The target was a bacterial holo-[acyl-carrier-protein] synthase, with the sequence: MIGCDIIVCSRIEKIYKKHKMLFLDKFLSKQEQSYIKNTNTLAGFWAIKEAASKALGVGISKECSFFDIIISKDNKNAPHISFSQKVMQEFNIKSASVSVAHDGGFAIAVVAIETKQG

The starting design was a three-helix minibinder of 89 residues: GLEEIAKETRKDLKEMAKVFKKMPKGKLKKLLKKIKKQMKDKFSDNKVKKLAVVMYKTLERQLKTLVSMGFLTPKESNEIMADIQKVLQ

In silico complex, binder last:
């Protein structure tokens, strides 16, 4: 299962400047918020969660909320994704991988999800 | 609730079109080359090809929406998509 999302970074920056923590608290856990160093990283996290939900085929929905998609970083500051137990079981997920890039005022993310169906 | 705040509005889509129009072909090309390189380093060649198709379709859908709303011309959209195709093939 594969998903992609592209976003204009300034859109996310504008929302963050207006709503601050109220915005972050709606789509990021406190742990995820600790990774945010700038609005480009924030836009990247939004793109990752959108791409992951598209890879599942449901988008951000009651089947898969922003909080069902969990972003972490390794010691090299590379992003990784996992899912809540509910989503892991519902979609029979084995593993998932993400790539994200920023340039020219855009963030783009791609997500690949492997199922246990094999 | 905040879900409404986070939704793309007509104003957000108009701003997105301005960014697409103002981006030199080189900057969008650079972004796509950067993500393609990351994918090649991480995924098999077959997976990279599939990711590129999904990426192309995602961008195409976004540009078609902007054209339908009058924020881009079909000519502008076609020029952007031609550059995307060259980078992703």

The site centred on the target's strands, around I2 to V8 and S97 to E114, including the loop at G104 and G105. The binder's second and third helices lay across these strands, while its first reached toward the target's helical residues R11, F23 and K26. All structures and binding effects here are model predictions, and experiments might show otherwise. Each variant was made from the best design so far, called the parent, and compared with it.

The first variant combined A6N, K27I and K34E. Binder A6 had touched target R11 and W46, K27 had rested on target G104, and K34 had packed on target A101 and hydrogen-bonded to the H102 backbone. In the presence of these substitutions, predicted binding appeared about the same, and the parent stayed. N6 only grazed the target, I27 touched target D103 and G104, and E34 lost the hydrogen bond, suggesting that this bond was not essential.

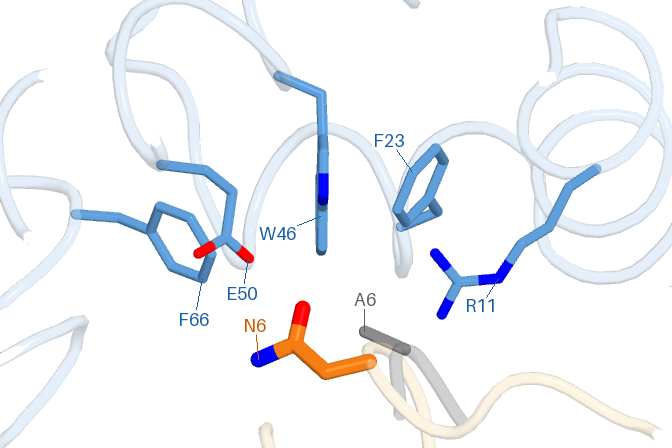
A6N is shown with target R11, F23, W46, E50 and F66, with the old side chain in gray, the new one in orange and target residues in blue. Dashes in these pictures mark polar contacts in a single prediction; some don't hold up in repeat predictions, and the text doesn't count them.

Next, D12Q, M39L and V54L were examined. Binder D12 had formed salt bridges with target R11 and K14, M39 had touched target V110, and V54 had covered target I2 and G3. Computed binding was essentially unaffected, so none was kept. Q12 made no lasting contact, while both leucines preserved the packing and L54 also reached target C4. These hydrophobic patches seemed to accept similar side chains.

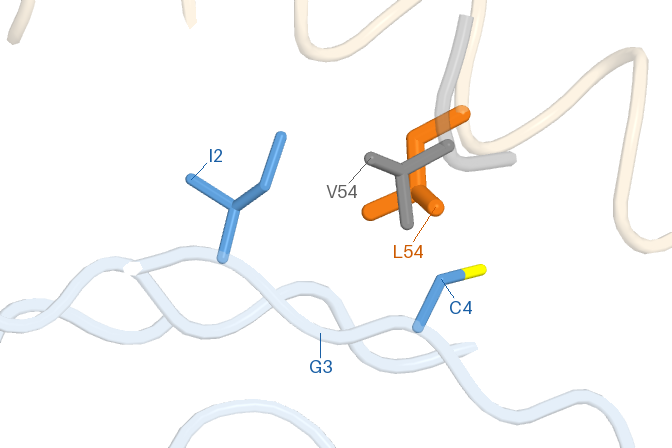
V54L is shown with target I2, G3 and C4.

Another variant carried E8K, Q38Y and F43W. Binder E8 had lain against target R11, Q38 had hydrogen-bonded to the target's V100 backbone, and F43 had packed on target S97 and A112. The binder was now predicted to bind far less readily, and the variant was dropped. K8 still touched target R11 and W43 bonded to target S97, but Y38 packed on target S99 without the backbone bond. A bulky ring may have fitted poorly where an amide had paired with the strand, though no substitution was isolated.

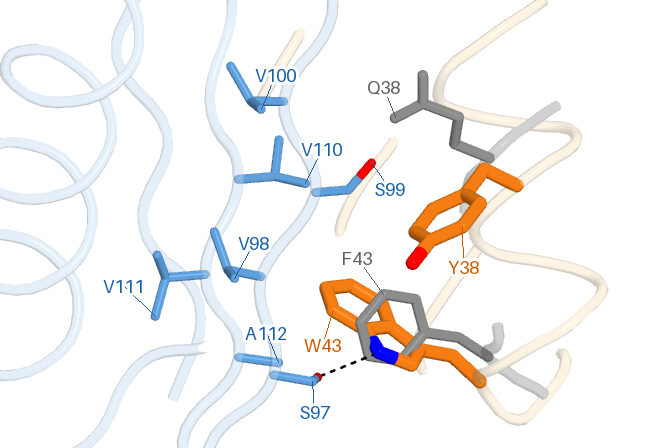
F43W and Q38Y are shown with target S97 to V100 and V110 to A112.

K29V, Q62M and S68K replaced three residues that had no stable contact with the target. For this variant, the predicted strength of binding grew, and it became the parent. M62 packed on target I6, whereas V29 and K68 stayed out of the interface. Covering an isoleucine with a nonpolar side chain was a plausible source of the gain, but the other substitutions could have contributed.

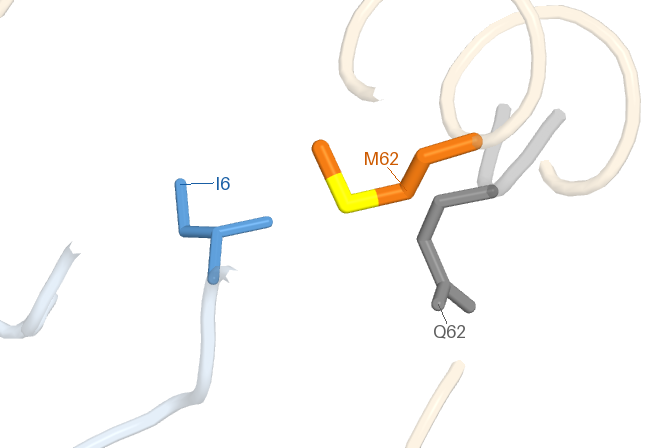
Q62M is shown with target I6.

Q38N alone shortened the side chain that bonded to the target's V100 backbone. Introducing it sharply lowered the predicted affinity, and Q38 was retained. N38 still made the hydrogen bond, so the contacts did not readily explain so large a loss. Perhaps the shorter amide could reach the strand only at some cost to the surrounding fit.

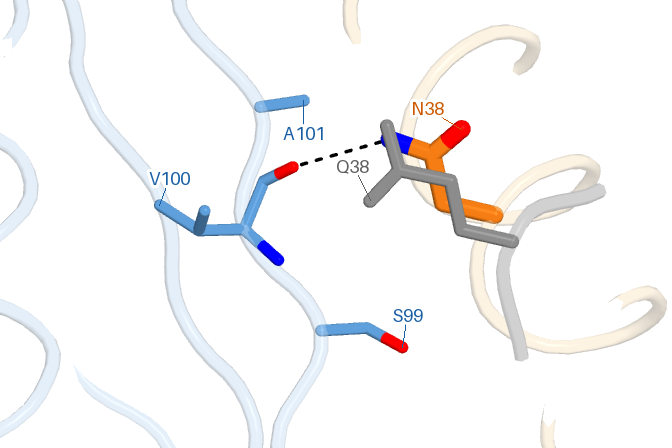
Q38N is shown with target S99, V100 and A101.

K30R changed a lysine that had only brushed target D103. In its presence, modelled binding appeared diminished, and the parent stood. R30 formed a salt bridge with target D103, but binder K27 lost its own salt bridge and packing there. The arginine may simply have displaced a better-placed partner.

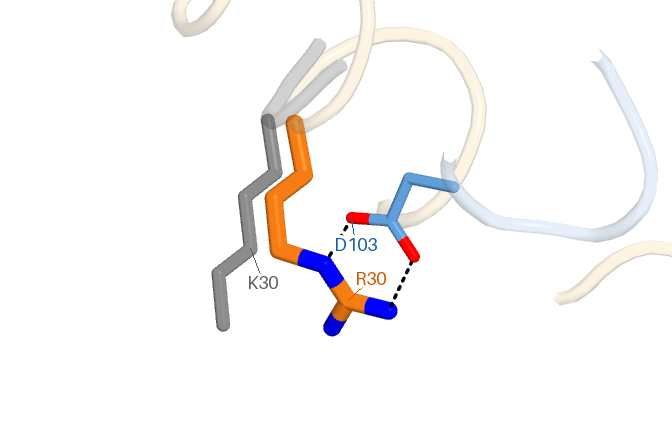
K30R is shown with target D103.

I35L, K42E and N46V were then examined together. Binder I35 had packed on target S99, V100, I108 and A109, K42 had bonded to the backbone of target P79 and V98, and N46 had made no regular contact. Predicted binding was greatly diminished, and all were discarded. L35 packed much as before and V46 remained clear of the target, but E42 lost contact. Glutamate cannot donate hydrogen bonds to backbone carbonyls as lysine can, which made K42E the likeliest cause.

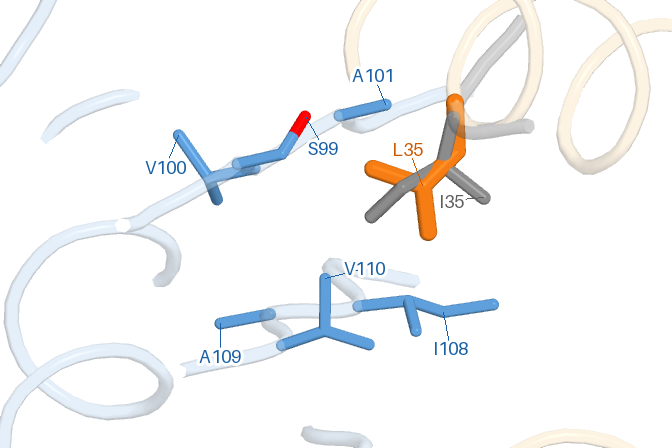
I35L is shown with target S99 to A101 and I108 to V110.

A further variant carried L2E, L31N and V54I. Binder L2 had touched target K26, L31 had nestled among target A101, H102, D103 and I108, and V54 had touched target I2. It was predicted to bind much less readily and was set aside. No reliable placement on the target emerged, so its contacts could not be read. Putting a polar amide in place of the well-surrounded L31 was one possible cause.

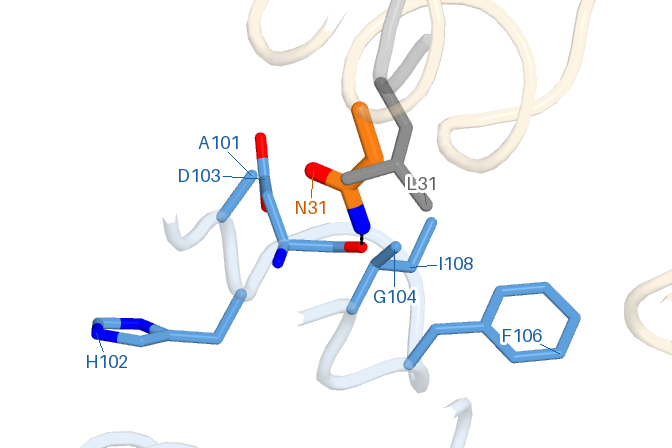
L31N is shown with target A101 to G104, F106 and I108.

M62Y replaced the methionine that packed on target I6. For this variant, the computed strength of binding grew, and it became the parent. Y62 kept that packing and added a hydrogen bond to target D5. Tyrosine probably suited the spot because its ring could cover the isoleucine while its hydroxyl met the neighbouring aspartate.

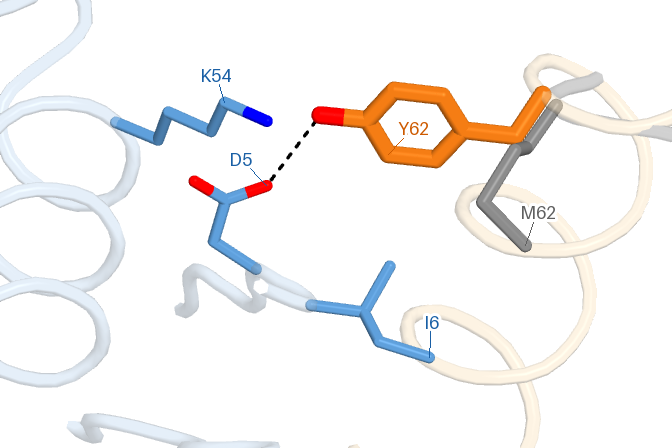
M62Y is shown with target D5, I6 and K54.

Y62F removed only the hydroxyl from the residue that contacted target D5 and I6. Introducing it lowered the predicted affinity greatly, so Y62 stayed. F62 lost both contacts and merely grazed target V8. The hydroxyl apparently helped hold the ring in place, whereas the flexible methionine had reached target I6 without such help.

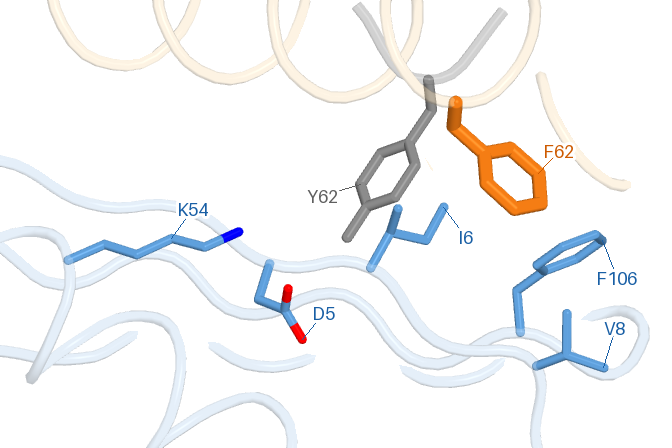
Y62F is shown with target D5, I6, V8, K54 and F106.

K30R was next combined with V54G and T58V. Binder K30 had skimmed target D103, V54 had covered target I2 and G3, and T58 had touched target C4. With these present, predicted binding appeared much diminished, and the parent was kept. R30 again took target D103 from binder K27, and V58 still touched target C4, but G54 scarcely met the target. Glycine offers no side chain for packing and tends to destabilize helices, so it probably added to the loss.

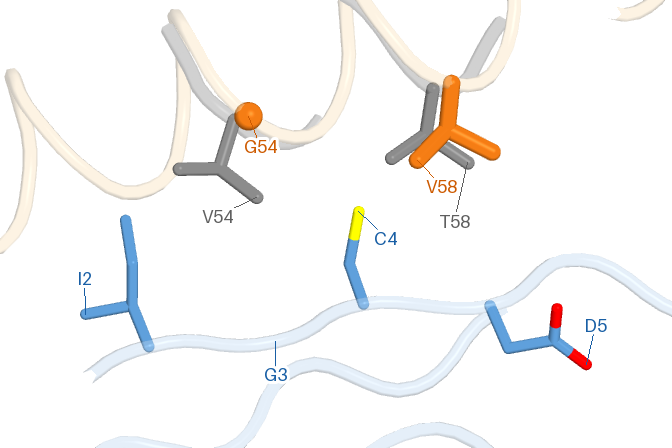
T58V and V54G are shown with target I2, G3, C4 and D5.

K27D, Q38N and L66I were examined as a set. Binder K27 had touched target G104 and paired with D103, Q38 had bonded to the target's V100 backbone, and L66 had made no persistent contact. Modelled binding was greatly diminished, and none was adopted. D27 touched only target G104, N38 kept its bond, and I66 stayed uninvolved. Q38N might have sufficed, given its effect alone, although an aspartate near target D103 could also have been repelled.

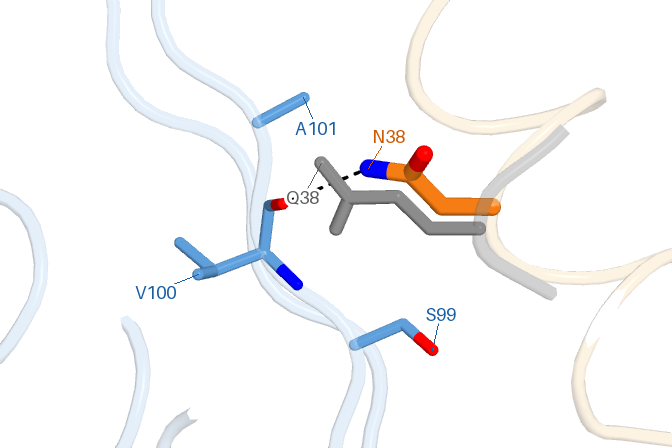
Q38N is shown with target S99, V100 and A101.

Another variant bore K42E, V48N and V54G. Binder K42 had bonded to the target's V98 backbone, V54 had packed on target I2 and G3, and V48 had lacked a regular partner. This binder was predicted to bind far less readily and was dropped. Its position on the target was too uncertain to assign contacts. Losing both a backbone bond and hydrophobic packing may have unseated it.

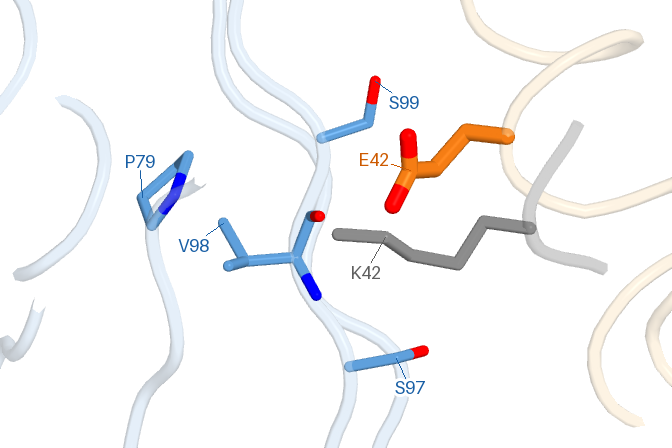
K42E is shown with target P79, S97, V98 and S99.

E15Q, F20I and I35V came next. Binder E15 had touched target V8 and bonded to S10, F20 had packed on target F106, and I35 had sat among target S99, V100, A101 and I108. For this variant, the expected strength of binding shrank greatly, and the parent remained. I20 still met target F106, but Q15 and V35 made only glancing contacts. Valine may have been too short to fill its space, though its share of the loss was unknown.

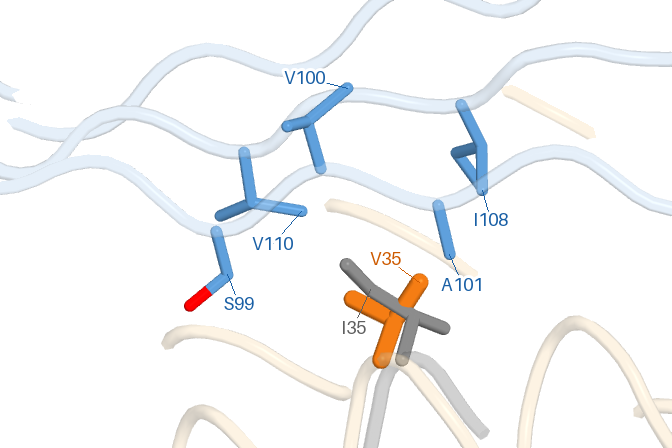
I35V is shown with target S99, V100, A101, I108 and V110.

D12Q, K30R and I35L altered, respectively, a salt bridge to target R11, a faint contact with target D103 and the packing around target A101 and I108. Introducing them kept the predicted affinity about level, and the parent was unchanged. Q12 still touched target R11, and L35 kept the isoleucine's contacts. R30 did not engage target D103 this time, which may explain why it was tolerated.

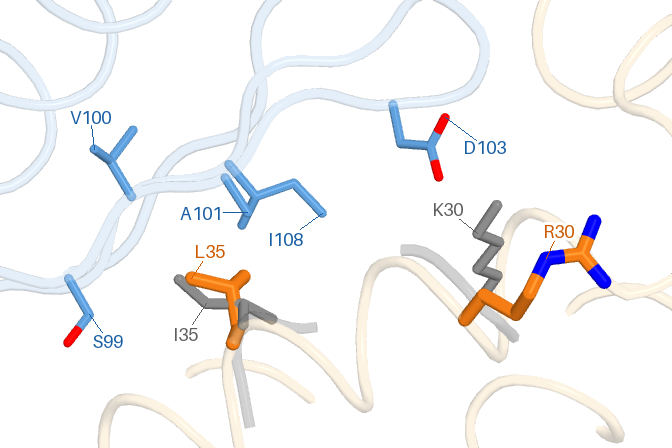
I35L and K30R are shown with target S99, V100, A101, D103 and I108.

I35L was also paired with L2E and K42F. Binder I35 had packed around target A101 and I108, L2 had touched target K26, and K42 had bonded to the target's V98 backbone. In their presence, computed binding appeared far weaker, and they were discarded. The binder shifted, and although L35 held its contacts, E2 and F42 made no lasting ones. Since I35L had been tolerated before, the other two were the likelier causes.

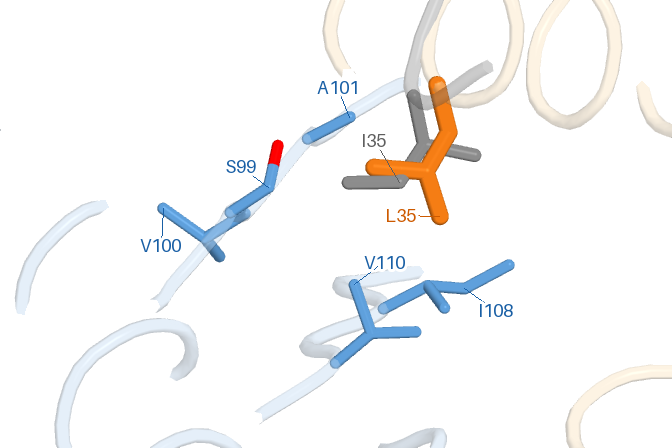
I35L is shown with target S99, V100, A101, I108 and V110.

E15I, K42L and V54A were examined together. Binder E15 had contacted target V8 and S10, K42 the target's V98 backbone, and V54 target I2 and G3. Predicted binding was greatly diminished, and the parent was retained. No dependable binding arrangement was found. The removal of two hydrogen-bonding side chains and the shrinking of a hydrophobic one could each have contributed.

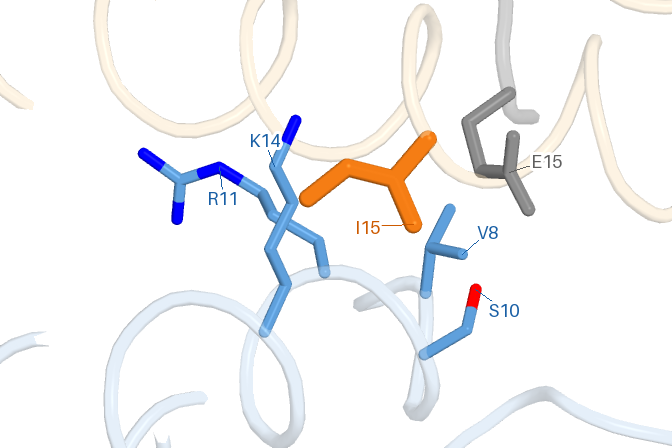
E15I is shown on the parent's pose, with target V8, S10, R11 and K14.

The best design overall carried K29V, Q62Y (reached through methionine) and S68K. It was predicted to bind far better than the starting design, with a confidently modelled interface, and its sequence was: GLEEIAKETRKDLKEMAKVFKKMPKGKLVKLLKKIKKQMKDKFSDNKVKKLAVVMYKTLERYLKTLVKMGFLTPKESNEIMADIQKVLQ

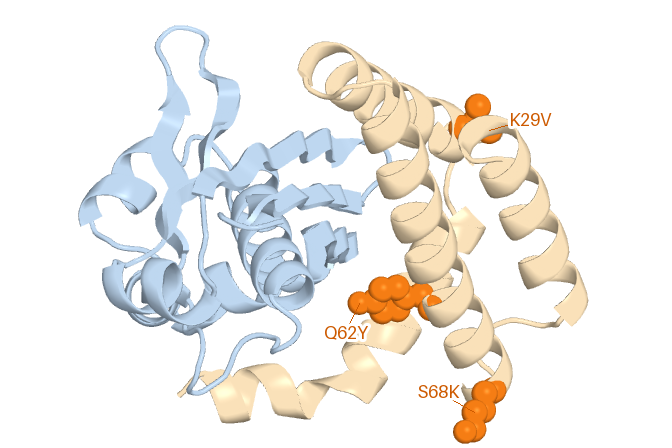
The whole final complex is shown with the target in pale blue, the binder in pale orange and side chains that differ from the start as orange spheres.

The predictions favored a binder that covered the target's strands with hydrophobic side chains and secured them with well-placed hydrogen bonds. The clearest preferences, each tested alone, were tyrosine at binder position 62, against target D5 and I6, and glutamine at 38, against the target's V100 backbone. Phenylalanine at 62 and asparagine at 38 were poor replacements despite their resemblance. Lysine at 42, by the target's V98 backbone, also seemed important, since every variant lacking it fared much worse, though always with other changes.

For packing, the predictions favored leucine at binder position 31 and isoleucine or leucine at 35, over target A101 and I108, and valine or leucine at 54, over target I2 and G3. Variants with smaller or polar residues at these positions did badly, again in combination. The salt bridge from binder D12 appeared dispensable, while an arginine at 30 competing with binder K27 for target D103 was best avoided.